# Fitting a nanobody to a complex I assembly factor

A phenylalanine stands exposed on a helix of the target, with hydrophobic neighbours beside it and charged residues at either end. The target is NADH dehydrogenase [ubiquinone] 1 alpha subcomplex assembly factor 3 from Pseudomonadota, and the binder is a 126-residue nanobody.

Target sequence: MHIQQDETTATYQIKRYEPGKIWINEACYEQSVIIRPHQLIVPWEPNQFADLTTRHFESLYDNKPDILLLGTGEISAIPSDDLLQELWQKGIGIEFMDSRRACFTYTVLAAEERNVAACIIIQ

Starting binder: EVQLVESGGGLVQAGDSLRLSCTASGRSVDTSLVAWFRQAPGKEREFVSVISGDRDYTDYADSVRGRFSISADSAKNTVYLQMNSLKPEDTAVYYCAVYKPGSPFNMLRPSSYGHWGQGTQVTVSS

Predicted structure:
Amino acid sequence: MHIQQDETTATYQIKRYEPGKIWINEACYEQSVIIRPHQLIVPWEPNQFADLTTRHFESLYDNKPDILLLGTGEISAIPSDDLLQELWQKGIGIEFMDSRRACFTYTVLAAEERNVAACIIIQ
Amino acid sequence: EVQLVESGGGLVQAGDSLRLSCTASGRSVDTSLVAWFRQAPGKEREFVSVISGDRDYTDYADSVRGRFSISADSAKNTVYLQMNSLKPEDTAVYYCAVYKPGSPFNMLRPSSYGHWGQGTQVTVSS
């Protein structure tokens, strides 16, 4: 899959996604990431969905996005009720989808200059 | 004003194929994110497939992956849904829709789409 994105003000743009790999700008990463238009955290510790806990989202608590996307890996998965409730208590609503869809969704929202963050599992 | 007109629905037997068309006016399919949704009686509208304006991104619901194919024709300003190996479970009204910029975007949700066709009925008998 090749992702085309507007050349706007974002510092970090997802250029391509394949199973196990994500291209951001001119670099290829084989690790999970958190990406925002002006912030990139790599590596993001989880490399599989089953390992996710609320602590993995702590970097977002001080500067919450309006929209948080969770890329769950190659297969769509539903976060536990406990995880969803804890994030909601912190004021974070989360959209979840497989990582390929999350990359595309992030690209669309970032091109609209939305306050979006994507936590993307690369496995 | 953006208008979408679906066509190509009908009554077929399991295993048959159909091709649905979504012809747009007032907007180019080449600059739009266009999706197909379907709604069976008594159920919510569900995502079927989506294509980006540059054709670089296509996606499918798991229930139709491998059987359905989405494509577009710039000259006719039309998006197609080729539906092969149809099953009775595919029986629904099929709608095309165009993404609404500024929405809470999730391609799987109808709320992300701002312009809708009136739908075309597909009925698959066993």

Every structure and change in binding here is predicted, not measured. Numbering is sequential along each chain and follows no antibody scheme. Each mutant is built on the best design so far, the template. Replacements are always in the binder, and the residues they contact are the target's.

## 1. Tyr99 to Thr, Phe105 to Tyr

In CDR3, Tyr99 touches target Val108 and hydrogen-bonds to Glu112, while Phe105 rests on Thr105, Val108 and Leu109. Predicted affinity for this mutant goes down sharply.

Thr99 makes no lasting contact, and Tyr105 turns to target Ile67, Glu95 and Arg114. Both leave the helix, so either could explain the loss.

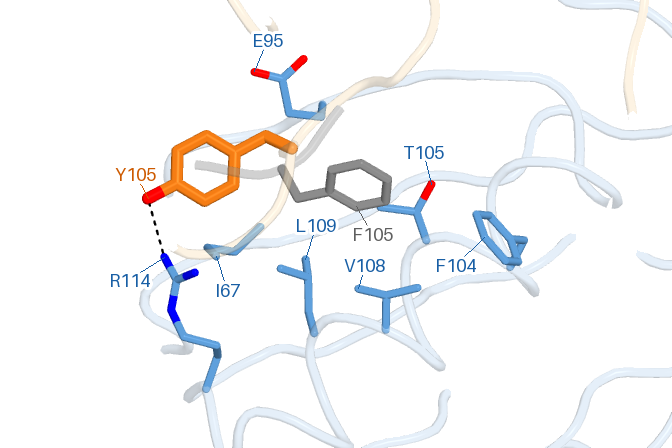
Phe105 to Tyr, with the old side chain gray, the new one orange, and target residues including Ile67, Glu95 and Arg114 blue. Throughout, dashed lines are the polar contacts of just the one model drawn; only those that persist from model to model count as bonds in the text.

## 2. Gly102 to Leu, Phe105 to Leu, Asn106 to Asp

In CDR3, the Gly102 backbone hydrogen-bonds to target Glu112, Phe105 lies on the helix, and Asn106 hydrogen-bonds to Glu95. These replacements greatly weaken predicted binding.

The complex cannot be modelled reliably. Repulsion between Asp106 and target Glu95 is one possibility, and the loss of glycine's flexibility is another.

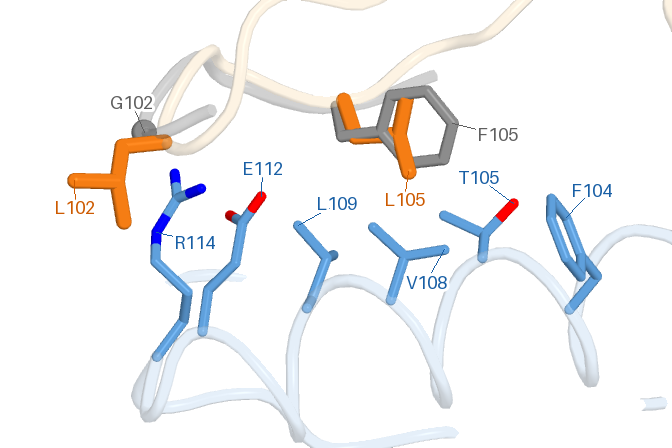
Phe105 to Leu and Gly102 to Leu, with target Val108, Leu109 and Glu112.

## 3. Tyr99 to Phe, Phe105 to Ile

Tyr99 offers its hydroxyl to target Glu112, and Phe105 covers Val108 and Leu109. With both replaced, the binder is expected to bind far more loosely.

Again no dependable structure emerges. Phe99 lacks the hydroxyl, but its effect cannot be separated from that of Ile105.

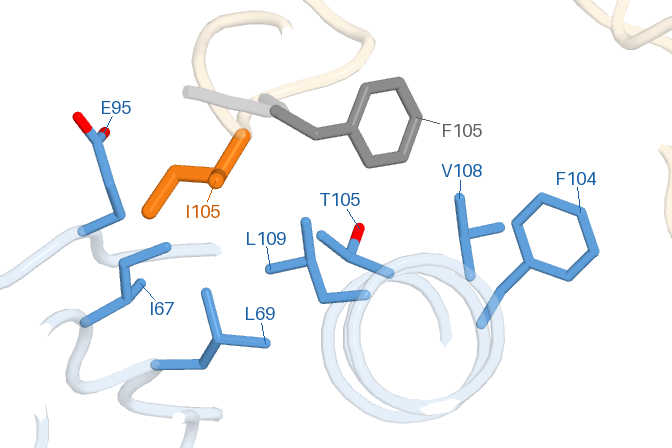
Phe105 to Ile, with target Ile67, Val108 and Leu109.

## 4. Leu33 to Asp, Thr58 to Asn

Leu33 in CDR1 leans on the exposed target Phe104, and the backbone of Thr58 in CDR2 hydrogen-bonds to Arg100. As a result of these replacements, predicted affinity decreases steeply.

Asn58 keeps the backbone bond, but Asp33 only grazes Phe104 and Val108. A carboxylate probably suits this greasy patch poorly, since it gives up water without gaining a partner.

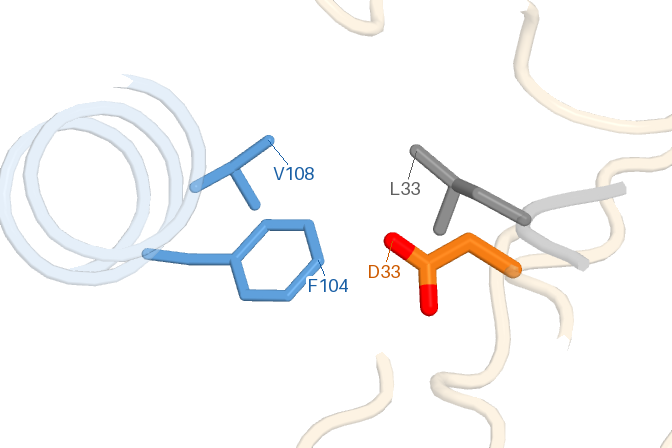
Leu33 to Asp, with target Phe104 and Val108.

## 5. Leu33 to Val, Arg55 to Tyr

Leu33 contacts target Phe104, whereas Arg55 in CDR2 has no stable partner. Compared with the template, this pair produces tighter predicted binding, and both replacements are carried forward.

Val33 still meets Phe104, and Tyr55 spreads over Ile3, Phe104, Thr107 and Val108. The newly buried surface is a likely explanation, although neither replacement is tested alone.

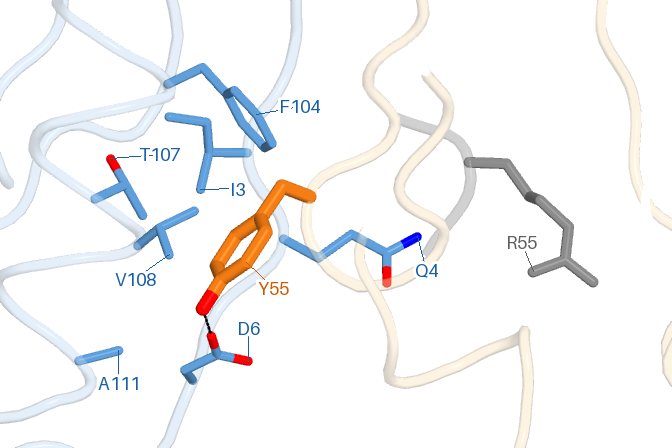
Arg55 to Tyr, with the old binder laid onto the new pose, beside target Ile3, Phe104, Thr107 and Val108.

## 6. Asp54 to Lys, Tyr99 to Arg

Asp54 in CDR2 just brushes target Gln4, while Tyr99 contacts Val108 and Glu112. Predicted affinity goes up, and this mutant becomes the template.

Arg99 forms a salt bridge with Glu112, which binder Pro101 now also touches. The charge pair may outweigh repulsion from nearby target Arg114. Lys54 finds no steady partner, though it could contribute indirectly.

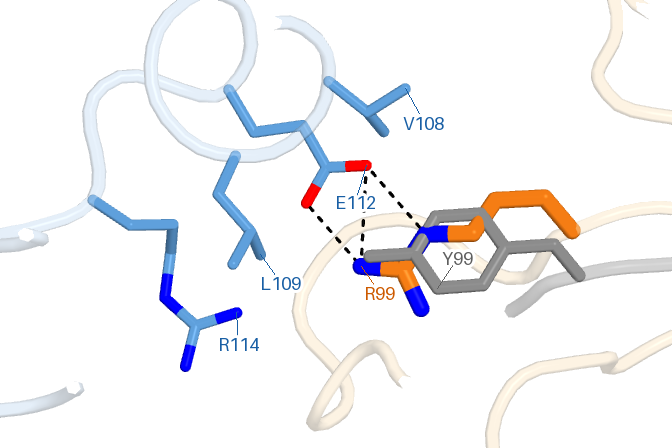
Tyr99 to Arg, with target Val108, Glu112 and Arg114.

## 7. Tyr57 to Phe, Gly102 to Ser

Tyr57 in CDR2 lies against target Arg100 and Phe104, and in this template the Gly102 backbone bonds to Arg114. The replacements markedly weaken predicted binding.

Phe57 keeps Phe104 but trades Arg100 for Ile14, Cys103 and Thr107, while Ser102 loses the backbone bond. Either change could be costly.

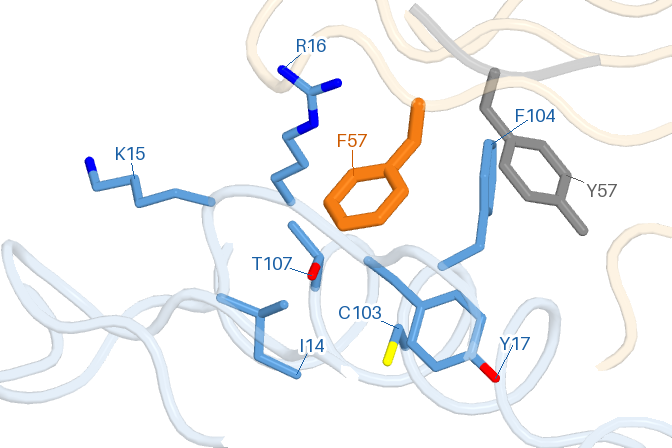
Tyr57 to Phe, with target Ile14, Cys103, Phe104 and Thr107.

## 8. Tyr57 to Phe, Ser103 to Thr, Arg109 to Lys

Tyr57 touches target Arg100 and Phe104. In CDR3, the Ser103 backbone bonds to Arg114, and Arg109 pairs with Glu95. Once these replacements are made, the modelled binder holds the target much more loosely.

The binder shifts, with Phe57 reaching target Ile14, Lys15 and Arg16. Both CDR3 links disappear, and Tyr55 leaves Phe104 and Val108. The new contacts apparently cannot repay these losses.

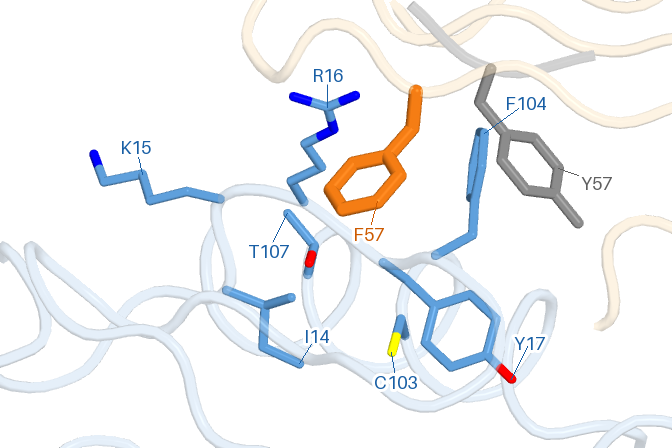
Tyr57 to Phe, with target Ile14, Lys15, Arg16 and Phe104.

## 9. Tyr57 to Phe, Asp59 to Phe

In CDR2, Tyr57 rests on target Arg100 and Phe104, and Asp59 forms a salt bridge with Arg101. With these replacements, computed affinity decreases greatly.

Phe59 lies against both arginines but cannot balance their charge, and Phe57 moves toward Cys103 and Thr107. The binder slides, taking Val33 and Tyr55 off Phe104. The lost bridge and the displacement probably both matter.

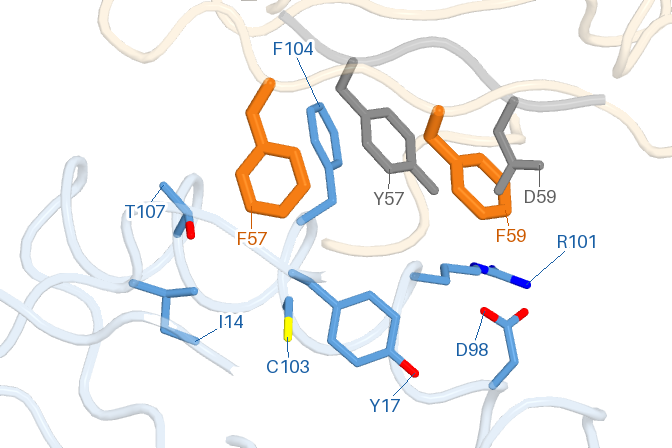
Tyr57 to Phe and Asp59 to Phe, with target Arg101, Cys103 and Phe104.

## 10. Val33 to Leu, Tyr57 to Trp

Both original side chains touch target Phe104, and Tyr57 also meets Arg100. Relative to the template, the pair produces far looser predicted binding.

Leu33 reaches Phe104 and Val108, while Trp57 extends to Ile14, Arg16 and Tyr17. The binder again moves and Tyr55 loses Phe104 and Val108, suggesting that extra bulk disrupts the fit.

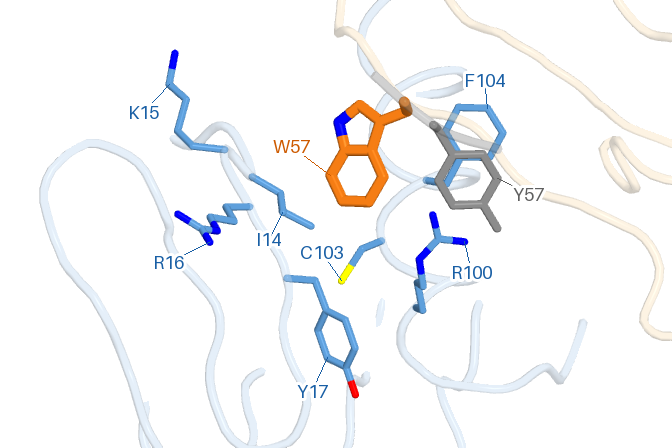
Tyr57 to Trp, with target Ile14, Arg16, Tyr17 and Phe104.

## 11. Tyr57 to Arg, Thr58 to Arg

These neighbours both hold target Arg100, one by packing and the other through its backbone. Predicted affinity for the mutant goes down a long way.

Arg57 bonds to the backbone of target Ile14, Arg58 loses Arg100, and the binder is displaced. Every substitute for Tyr57 has given up Arg100, which suggests that tyrosine helps position the loop, although it is never replaced alone.

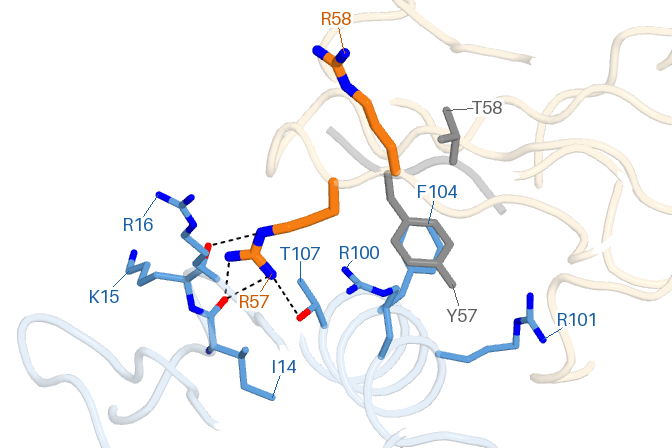
Tyr57 to Arg and Thr58 to Arg, with target Ile14, Arg100 and Phe104.

## 12. Tyr55 to Leu, Leu108 to Ile

Tyr55 covers target Phe104, Thr107 and Val108, while Leu108 in CDR3 scarcely reaches Arg101. The replacements have essentially no effect on predicted binding, and the template is kept.

Leu55 contacts Ile3, Phe104 and Thr107, and Ile108 stays peripheral. Hydrophobic coverage at binder position 55 seems to matter more than an aromatic ring.

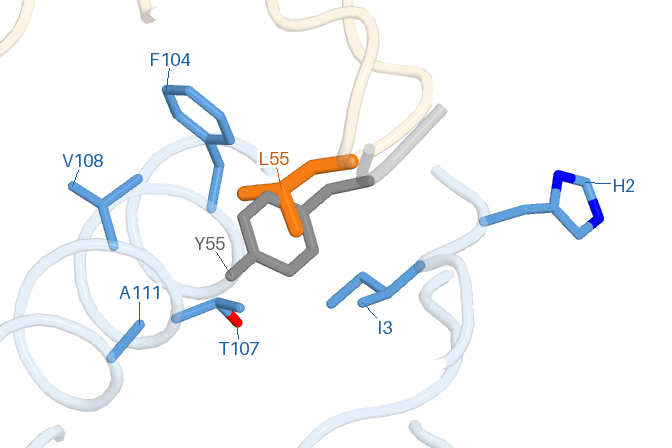
Tyr55 to Leu, with target Ile3, Phe104 and Thr107.

## 13. Ser32 to Asn, Tyr55 to Phe, Gly102 to Arg

Ser32 in CDR1 has no regular partner, Tyr55 lies on the target helix, and the Gly102 backbone bonds to Arg114. With all three replaced, the binder is predicted to bind more loosely.

Asn32 remains free, Phe55 adds Ile3 and Ala111, and the Arg102 backbone bonds to both Glu112 and Arg114. These contacts do not explain the decline.

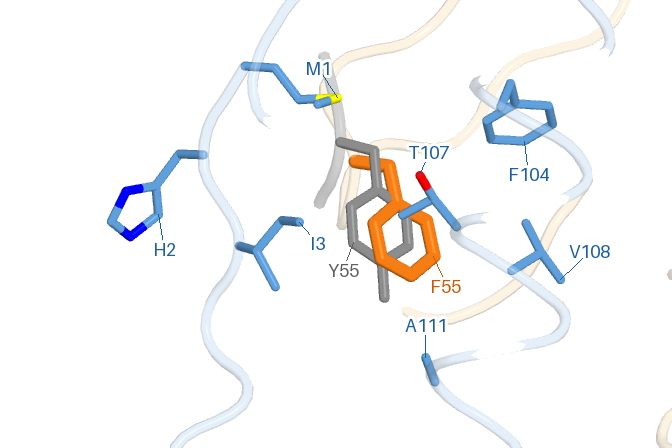
Tyr55 to Phe, with target Ile3, Phe104, Val108 and Ala111.

## 14. Thr58 to Val, Arg99 to Phe

The Thr58 backbone bonds to target Arg100, and Arg99 pairs with Glu112. As a result of the replacements, expected affinity decreases sharply.

Val58 preserves the backbone bond. Phe99 touches Val108 and Glu112 but offers the carboxylate no polar partner, the likelier cause. Earlier mutants with Thr99 or Phe99 fit this reading.

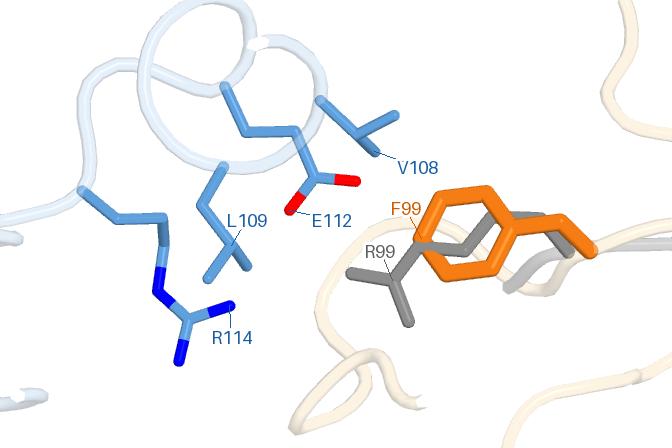
Arg99 to Phe, with target Val108, Glu112 and Arg114.

## 15. Val34 to Thr, Gly53 to Ile, Phe105 to Val

Val34 in CDR1 and Gly53 in CDR2 make no persistent contacts, while Phe105 covers target Phe104, Thr105, Val108 and Leu109. Against the template, these replacements produce tighter predicted binding, and all three are kept.

Val105 settles against Ile67, Glu95 and Leu109, and binder Met107 gains Val108, although binder Asn106 and Arg109 lose their links to Glu95. Repacking of CDR3 may help. Thr34 and Ile53 have no steady partners but could shape their loops, so the credit remains undivided.

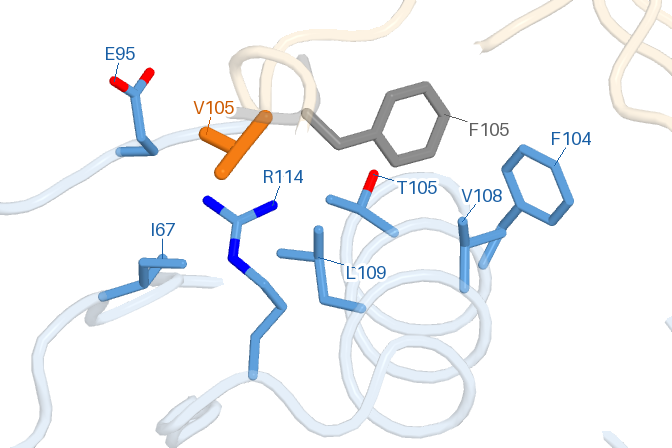
Phe105 to Val, with target Ile67, Glu95 and Leu109.

## What this target wants

Mutant 15 is the best design overall, with a confidently modelled interface and far better predicted binding than the start. It carries Val33, Thr34, Ile53, Lys54, Tyr55, Arg99 and Val105.

Final binder: EVQLVESGGGLVQAGDSLRLSCTASGRSVDTSVTAWFRQAPGKEREFVSVISIKYDYTDYADSVRGRFSISADSAKNTVYLQMNSLKPEDTAVYYCAVRKPGSPVNMLRPSSYGHWGQGTQVTVSS

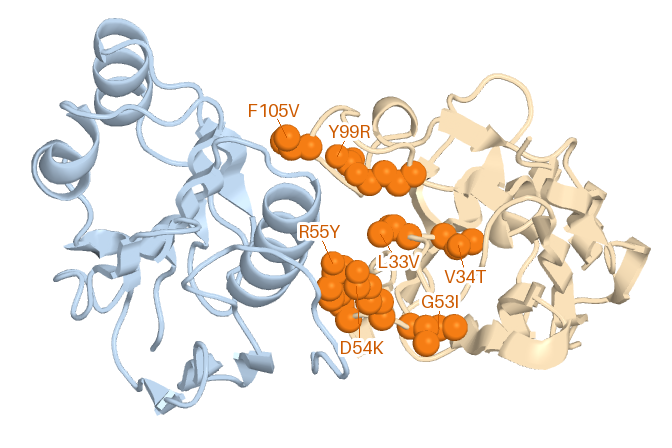
The final complex, with the target pale blue, the binder pale orange, and side chains that differ from the start as orange spheres.

The predictions favor a hydrophobic collar around target Phe104 and Val108. The binder builds it from valine or leucine at 33, tyrosine or leucine at 55, tyrosine at 57 and methionine at 107. Valine suits position 105 in the final combination, while mutants with tyrosine, leucine or isoleucine there fare poorly, always alongside other replacements.

At the ends of the helix, they favor complementary charges: binder Asp59 against target Arg101, and binder Arg99 against target Glu112. Backbone bonds from binder Thr58, Gly102 and Ser103 complete the rim.

They disfavor designs that put an acid at binder position 33, replace Tyr57 or Gly102, or exchange either salt bridge for an aromatic ring. Added contacts are not predicted to help when they come at the cost of the binder's seat on target Phe104.